Predicted effects of paired substitutions in a nanobody against the transcriptional regulator YhcF

The target is YhcF, a DNA-binding transcriptional regulator of the GntR family from Bacteroidota; the chain shown may be one domain of it. The binder is a nanobody of 114 residues.

Target sequence: MMHFENSSQAIYLQIVEYVCEQIIRGEWTEGEKIPSVRELGVALEVNPNTVMRSYEVLKNEQIIFDKRGIGNFVDLEGSERALRYLQKEFTSKALPQVFKTLYLLKMDLEDLKKPFDAFKKKYPTE
Starting binder sequence: QVQLVESGGGLVQVGGSLRLSCVVSGSISSNSRMGWYRQAPGKRREMVADIGYRGKTKYAGSVKGRFTISRDNAKKTSYLQMNNVKPEDTGVYYCRLLQRYGYWGQGTQVTVSS

Modelled complex:
Amino acid sequence: MMHFENSSQAIYLQIVEYVCEQIIRGEWTEGEKIPSVRELGVALEVNPNTVMRSYEVLKNEQIIFDKRGIGNFVDLEGSERALRYLQKEFTSKALPQVFKTLYLLKMDLEDLKKPFDAFKKKYPTE
Amino acid sequence: QVQLVESGGGLVQVGGSLRLSCVVSGSISSNSRMGWYRQAPGKRREMVADIGYRGKTKYAGSVKGRFTISRDNAKKTSYLQMNNVKPEDTGVYYCRLLQRYGYWGQGTQVTVSS
């Protein structure tokens, strides 16, 4: 299960990323109903109010939409928007720290090619 | 630049079969997903089938058991085998590729005649 304590990012933003990951991996596809605020709160062991805040971010980004009285659904453009959201977060937040580390350790970007190719072979994908 | 070209659409009788193909021109990523979507007049575009790079599939309930998605990564092609077609399968079918960006084909018409 997802562990939030090892990140400097707020819990509700980590939940946003979790949902985006399910969408880009194809676990939740466009038009599909996603877990309710309560259901996701139970699954991730977090306060439902935190999940609600996460779902508001996702709705504002038009990654999901609400059908009143039925639930929340992946938007038709939700996979692409989820991907763009995660790409933007990675490039603006995580990547500068990766670059700093590479620079301080006197590593080149080419040093990452073989490890990344190996990772792609082992990553549990579909 | 990446482009998607669909083929195989046309007229098919109820209960018949049709096979759609989508060829990707340009680079394809080893973590890409491909899919087929459809849109009937006056309705929203809906997912029909989706397939990951390593072949894991997902289907809309309305087509499960009748349609089969597959992909040939060497040919950069996805296929949608449509069996036992019904009038409600009529619509424009769009190929989809999700990798660095999301891409759509221009669509191919499928018309199921009674």
């Amino acid at each position: 299960m997802m562990h939030f304590e090892n990140s400097s990012q707020a819990i509700y933003l980590q939940i946003v990323e979790y949902v985006c990951e399910q969408i880009i991996r194809g676990e939740w596809t466009e038009g599909e109903k996603i877990p309710s605020v309560r259901e996701l709160g139970v699954a991730l062991e977090v306060n439902p109010n935190t999940v609600m805040r996460s779902y508001e971010v996702l709705k504002n980004e038009q990654i999901i939409f609400d059908k009143r009285g039925i639930g929340n659904f992946v938007d038709l453009e939700g996979s692409e928007r989820a991907l763009r959201y995660l790409q933007k977060e990675f490039t603006s937040k995580a990547l500068p720290q990766v670059f700093k580390t590479l620079y301080l350790l006197k590593m080149d970007l080419e040093d990452l090619k073989k490890p990344f190719d190996a990772f792609k072979k082992k990553y549990p994908t579909e | 630049q990446v482009q998607l070209v669909e083929s195989g659409g046309g007229l098919v009788q109820v209960g018949g079969s049709l096979r759609l193909s989508c060829v990707v021109s340009g680079s394809i990523s080893s973590n890409s997903r491909m899919g087929w979507y459809r849109q009937a007049p006056g309705k929203r575009r809906e997912m029909v089938a989706d397939i990951g790079y390593r072949g894991k599939t997902k289907y809309a309930g309305s087509v499960k058991g009748r349609f089969t998605i597959s992909r040939d990564n060497a040919k950069k092609t996805s296929y949608l085998q449509m069996n036992n077609v019904k009038p409600e399968d009529t619509g424009v079918y769009y190929c989809r590729l999700l990798q660095r960006y999301g891409y759509w084909g221009q669509g191919t018409q499928v018309t199921v005649s009674s």

Residues are numbered sequentially along each chain as shown. Both the structures and the effects described here are computed, by judging predicted complexes at their binding interface; nothing has been measured.

The site on the target combines helix residues (Ile24, Arg25, Ser79, Glu80, Leu83, Gln87, Phe116, Phe119, Lys120) with loop residues (Gly26, Glu27, Thr29, Glu30, Glu32, Leu76, Tyr123, Thr125, Glu126). It is rich in glutamate, and the starting binder meets it with many basic side chains. In CDR1, binder Arg33 lies against target Arg25 and Gly26, hydrogen-bonds to the backbone of Arg25 and forms a salt bridge with Glu126. In CDR2, Lys56 pairs with target Glu27 and Lys58 with Glu32, while Arg54 and Gly55 run along Glu126. In CDR3, Arg96 pairs with target Glu30, Leu98 rests on Ser79 and Leu83, and the backbone of Arg100 hydrogen-bonds to Gln87. Each trial below changes two binder residues in the template, the best design so far.

Trial 1 places tyrosine at Arg33 and alanine at Gly52. On this prediction, the two substitutions would make binding much weaker, and the template stays as it is. The model finds no reliable placement for the variant, so only the old contacts can be discussed. Gly52 merely grazes target Glu126, whereas Arg33 pairs with it. Tyrosine has no positive charge to replace that salt bridge, which may contribute to the loss.

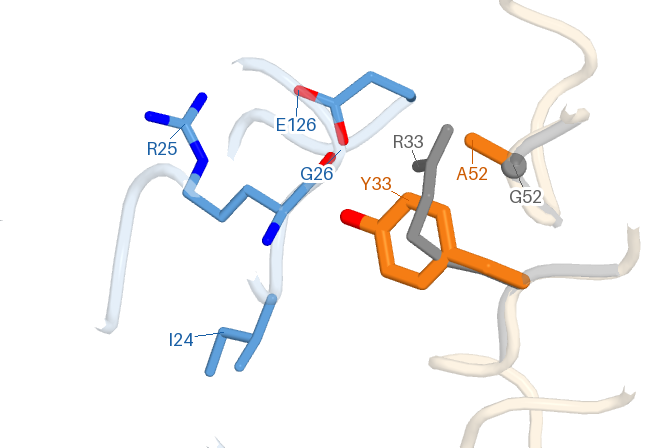
Tyrosine in place of Arg33 and alanine in place of Gly52, laid onto the earlier design's pose, with the old side chains gray, the new ones orange and target residues Ile24, Arg25, Gly26 and Glu126 blue. Here and below, any dashes link polar atoms that lie close in one sampled model; only those that persist from model to model count as bonds in the text.

Trial 2 tests isoleucine in place of Ser30 and tyrosine in place of Arg33. Summed up in a word, the predicted result is worse, and by a large margin; the template is kept. Again no dependable pose emerges. Ser30, also in CDR1, has only a slight contact with target Lys120, so little is visibly at stake there. The missing charge at position 33 remains a plausible reason, though the pair does not isolate it.

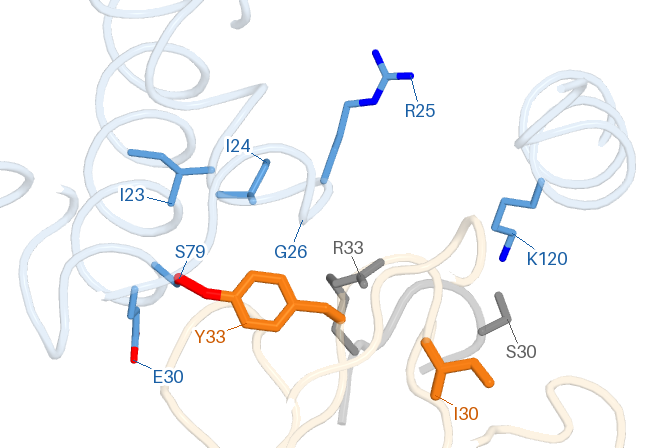
Tyrosine in place of Arg33 and isoleucine in place of Ser30, near target residues Arg25, Gly26, Glu30 and Lys120.

Trial 3 combines arginine in place of Ser30 with leucine in place of Arg100. The pair seems, in the model, to diminish affinity severely, and the template does not change. The variant's position on the target is uncertain. Arginine at position 30 would bring a positive charge towards target Lys120, and repulsion between like charges is a possible cause. At position 100 the original contact with Gln87 comes from the binder's backbone, so the loss of the arginine side chain does not by itself explain the result.

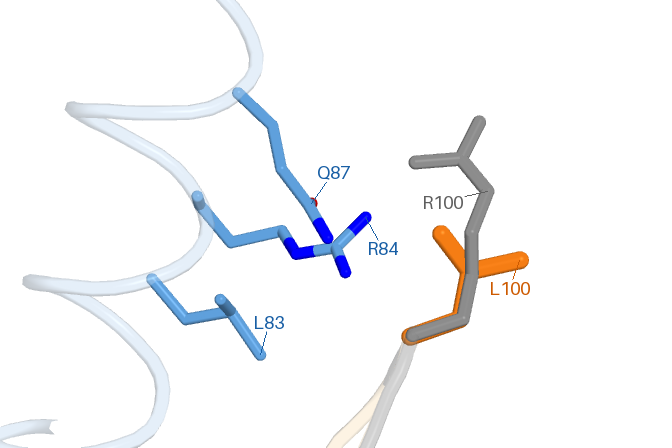
Leucine in place of Arg100, near target residues Leu83, Arg84 and Gln87.

Trial 4 puts histidine in place of Leu98 and valine in place of Arg100. With both in place, the target is predicted to be engaged far worse than by the template, which is retained. The model gives no trustworthy arrangement for the new side chains. Leu98 had rested on target Ser79 and Leu83; histidine is more polar and probably suits the nonpolar Leu83 less well. The change at position 100 may also matter.

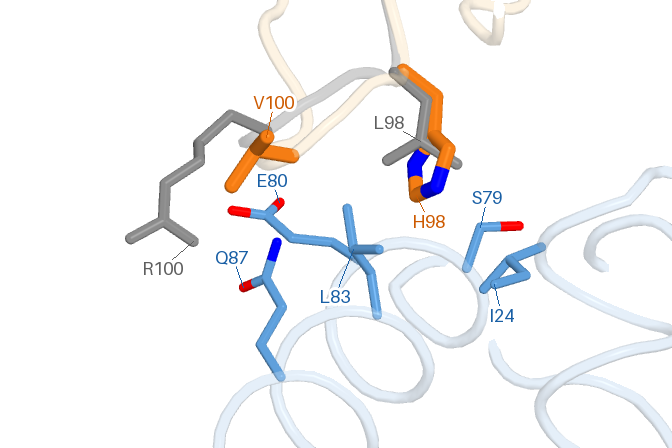
Histidine in place of Leu98 and valine in place of Arg100, laid onto the earlier design's pose, near target residues Ser79, Leu83 and Gln87.

Trial 5 introduces serine in place of Arg100 and histidine in place of Tyr101. Once both are in the sequence, predicted affinity is higher, and they are carried forward in a new template. The backbone of residue 100 still hydrogen-bonds to target Gln87, and residue 101 still only grazes Leu83. Elsewhere, Arg44 gains contact with target Leu76, but Tyr37 loses it and Arg33 loses its salt bridge with Glu126. These contacts do not explain the gain, though they suggest that the long arginine side chain is not needed at position 100.

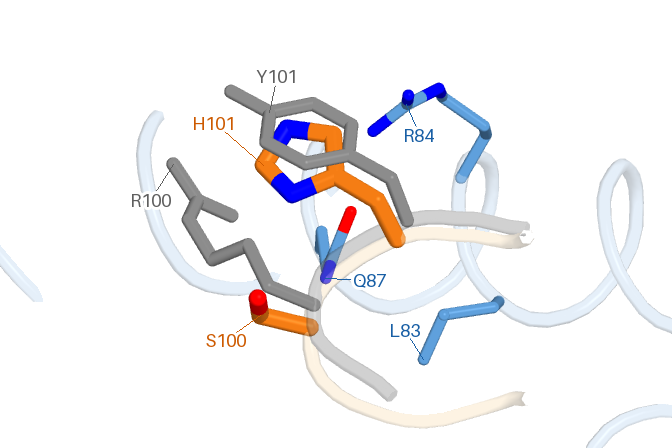
Serine in place of Arg100 and histidine in place of Tyr101, near target residues Leu83, Arg84 and Gln87.

Trial 6 brings in tryptophan in place of Ser30 and serine in place of Asp50. On this prediction, the pair would make binding much weaker, and the template stands. No credible pose is obtained. In the template, Ser30 lightly touches target Lys120 and Thr125, and Asp50 lightly touches Gly26. Such minor contacts do not account for so large a drop, and the pair leaves open which substitution matters.

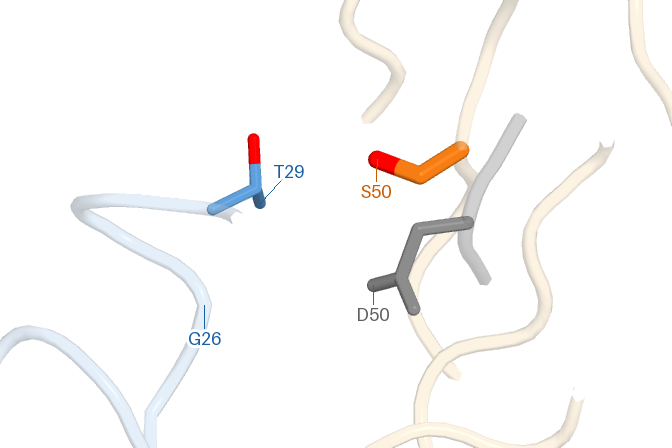
Serine in place of Asp50, near target residues Gly26 and Thr29.

Trial 7 makes tyrosine the replacement for Arg54 and lysine the replacement for Gly102. In a word, the prediction is worse, again by a wide margin, so neither is kept. Yet the contacts look fuller: Tyr54 reaches target Thr125 as well as Glu126, and Lys102 forms salt bridges with Glu30 and Glu77. Leu98 does lose its contact with Ser79. The contacts as a whole do not explain the result, which shows that added salt bridges need not mean a better design.

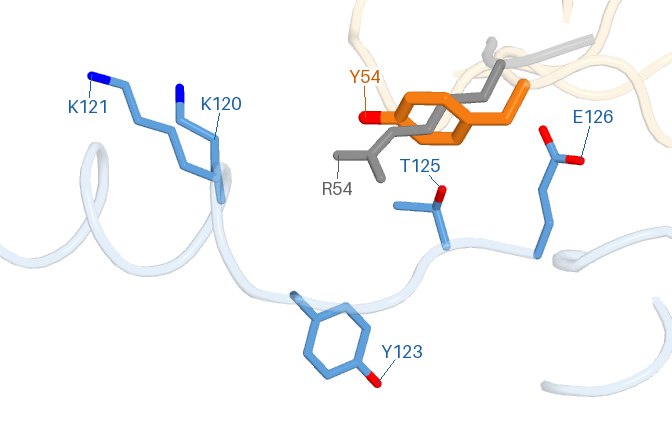
Tyrosine in place of Arg54, near target residues Lys120, Lys121, Tyr123, Thr125 and Glu126.

Trial 8 changes Ser30 to threonine and Asn31 to serine. Together they seem, by prediction, to diminish affinity, and the template is unchanged. Thr30 keeps a slight contact with target Lys120 but loses Thr125, which residue 31 also no longer touches. Arg54 gains a hydrogen bond to the backbone of Lys120. Serine is shorter than asparagine, which may be why position 31 loses its reach.

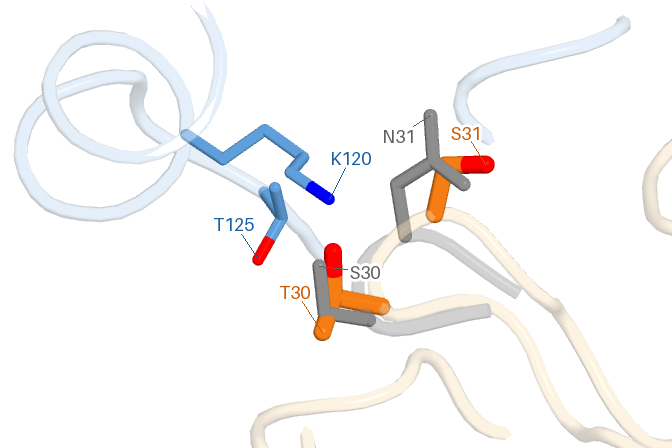
Threonine in place of Ser30 and serine in place of Asn31, near target residues Lys120 and Thr125.

Trial 9 sets glutamine in place of Arg33 and histidine in place of Lys56. With these in place, the target is predicted to be engaged far worse than by the template, which remains. The new contacts cannot be read with confidence. In the template, Arg33 hydrogen-bonds to the backbone of target Arg25, and Lys56 holds Glu27 through a salt bridge. Histidine is usually less charged than lysine, so a weaker hold on Glu27 is a reasonable inference.

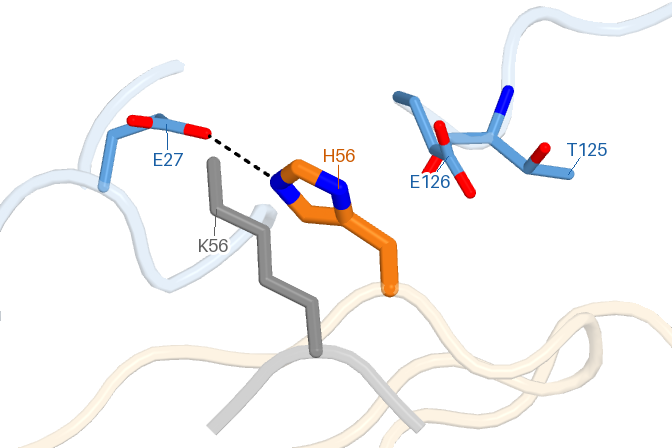
Histidine in place of Lys56, near target residues Glu27, Thr125 and Glu126.

Trial 10 pairs asparagine in place of Gly52 with histidine in place of Arg96. Once they are in the sequence, predicted affinity is about the same, and the template is left alone. Arg96 had salt bridges with target Glu30 and Glu80; His96 keeps only a hydrogen bond to Glu80. Meanwhile Arg33 forms a salt bridge with Glu30, although it exchanges the backbone of Arg25 for that of Ile23. The charge that Arg33 supplies to Glu30 may offset what Arg96 gave up.

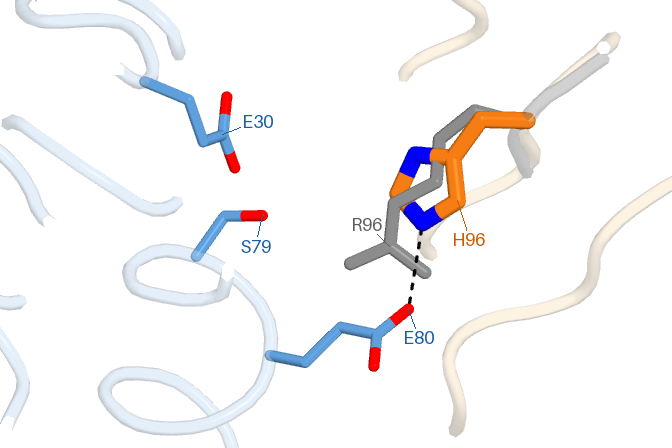
Histidine in place of Arg96, near target residues Glu30, Ser79 and Glu80.

Trial 11 uses tyrosine in place of Asn31 and histidine in place of Gly52. On this prediction, the substitutions would make binding much weaker, and they are not carried forward. Both new side chains do find partners, Tyr31 against target Lys120 and His52 against Thr125. However, Arg33 moves its hydrogen bond from the backbone of Arg25 to that of Ile24, and Arg44 gives up Leu76 to Arg45. Both replacements are bulkier than the originals, so crowding may be what disturbs these neighbours.

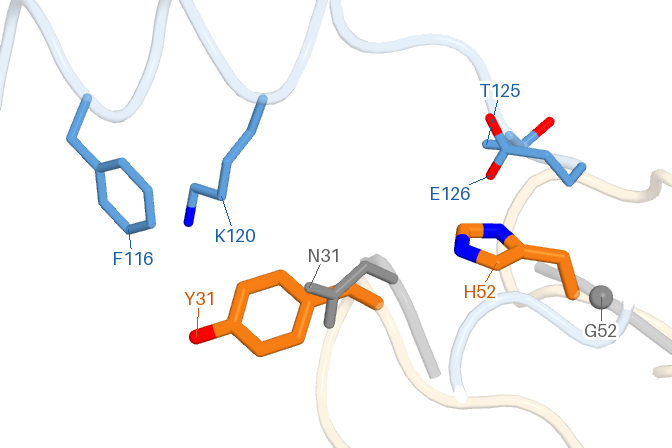
Tyrosine in place of Asn31 and histidine in place of Gly52, near target residues Phe116, Lys120, Thr125 and Glu126.

Trial 12 replaces both Lys56 and Lys58 with asparagine. The predicted result, in a word, is worse, and the template holds. Asn56 only brushes target Glu126, and the salt bridge with Glu27 is gone. Asn58 stays against Thr29 and hydrogen-bonds to the backbone of Gly26, but no longer pairs with Glu32. Arg96 also loses its salt bridge with Glu30. Neutral asparagine cannot replace lysine's charge beside these glutamates, which probably accounts for part of the loss.

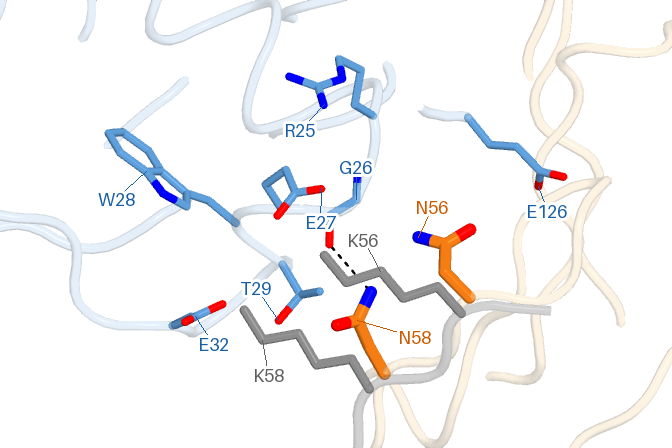
Asparagine in place of Lys58 and of Lys56, near target residues Gly26, Glu27, Thr29, Glu32 and Glu126.

Trial 13 joins phenylalanine in place of Tyr53 with methionine in place of Gly102. The pair seems, in the model, to leave affinity about where it was, and the template is retained. Residue 53 has the same slight contact with target Glu126 with or without its hydroxyl group. Met102 now lies against Ser79 and Glu80, while Leu98 loses Ser79. One contact traded for another would fit the lack of change.

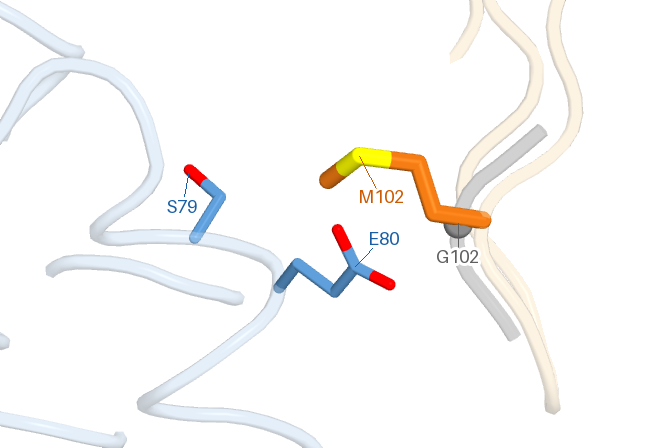
Methionine in place of Gly102, near target residues Ser79 and Glu80.

Trial 14 combines serine in place of Asp50 with valine in place of Gly102. With both in place, the target is predicted to be engaged better than by the template, and both enter the new one. Val102 rests against target Glu80, Ser30 gains a hydrogen bond to Lys120, and Leu98 loses Ser79. Ser50 has no lasting contact of its own. Since Met102 also reached Glu80 without benefit, that contact alone does not explain the gain, and the roles of the two substitutions remain unseparated.

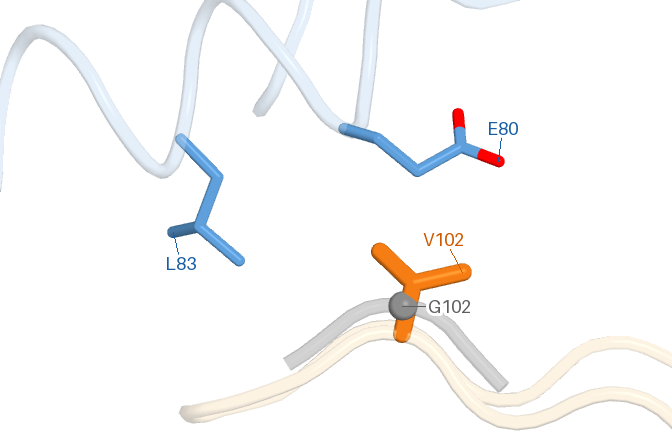
Valine in place of Gly102, near target residues Glu80 and Leu83.

Trial 15 features histidine in place of Asn31 and serine in place of Arg54. Once these are in the sequence, predicted affinity is lower, and the template stays. His31 lightly touches target Phe116 and Lys120. Ser54 hydrogen-bonds to Thr125 and to the backbone of Glu126, and Arg33 regains its salt bridge with Glu126. What disappears is Arg54's hydrogen bonding to the backbones of Lys121 and Tyr123, probably because serine is too short to reach them.

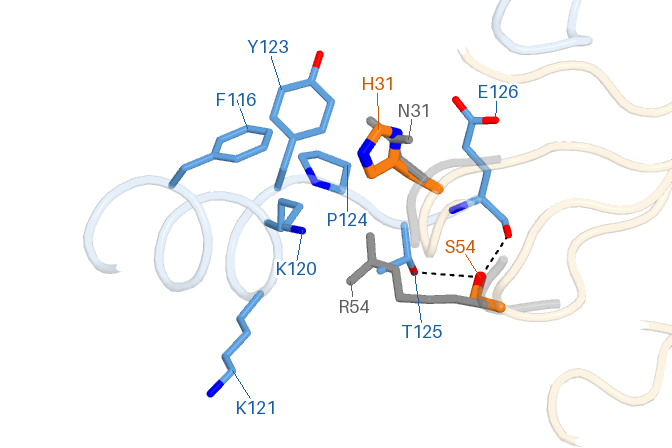
Serine in place of Arg54 and histidine in place of Asn31, near target residues Phe116, Lys120, Lys121, Tyr123, Thr125 and Glu126.

Trial 16 has tryptophan in place of Ser30 and asparagine in place of Ser100. On this prediction, the pair would make binding stronger, and both substitutions are adopted. Trp30 gives up serine's hydrogen bond to target Lys120 but spreads over Lys120, Tyr123 and Thr125, while Arg54 now contacts Thr125. The backbone of residue 100 still hydrogen-bonds to Gln87. Tryptophan's large aromatic surface is a likely contributor, although Asn100 arrived with it. The same tryptophan accompanied a large loss in trial 6, before Val102 was present, so its value may depend on its surroundings.

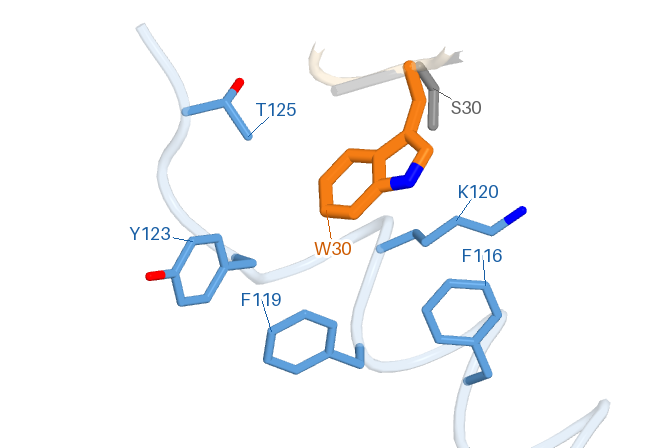
Tryptophan in place of Ser30, near target residues Phe116, Phe119, Lys120, Tyr123 and Thr125.

The overall best design is therefore the product of trial 16. It carries Trp30, Ser50, Asn100, His101 and Val102, and is predicted to bind far better than the starting binder.

Final binder sequence: QVQLVESGGGLVQVGGSLRLSCVVSGSISWNSRMGWYRQAPGKRREMVASIGYRGKTKYAGSVKGRFTISRDNAKKTSYLQMNNVKPEDTGVYYCRLLQNHVYWGQGTQVTVSS

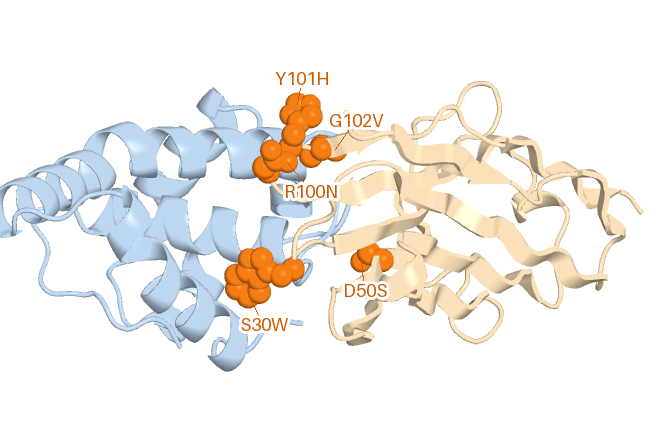
The whole final complex, with the target in pale blue, the binder in pale orange and the side chains that differ from the start as orange spheres.

Taken together, the predictions favor a binder that keeps its basic side chains facing the target's glutamates. Lys56 and Lys58 serve Glu27 and Glu32, and losing both charges together is costly. Arg33 looks important, since neither tyrosine nor glutamine succeeds there, though neither was tried alone. Arg96 is more forgiving, as histidine is tolerated alongside Asn52. At position 54 a long, basic arginine is favored; tyrosine and serine both appear in weaker pairs.

Around target Lys120, Tyr123 and Thr125, a broad aromatic side chain at position 30 is favored in the final setting, but not in every background. Asn31 is best left alone, because serine, tyrosine and histidine all accompany losses. In CDR3, position 98 appears to want a nonpolar leucine, position 100 a small polar residue whose backbone meets Gln87, and position 102 a compact valine beside Glu80. The things to avoid are removing positive charge near the glutamates, placing bulk at positions 31 and 52 together, and counting new contacts as proof of improvement. Because the substitutions were made in pairs, the advice for single positions remains provisional.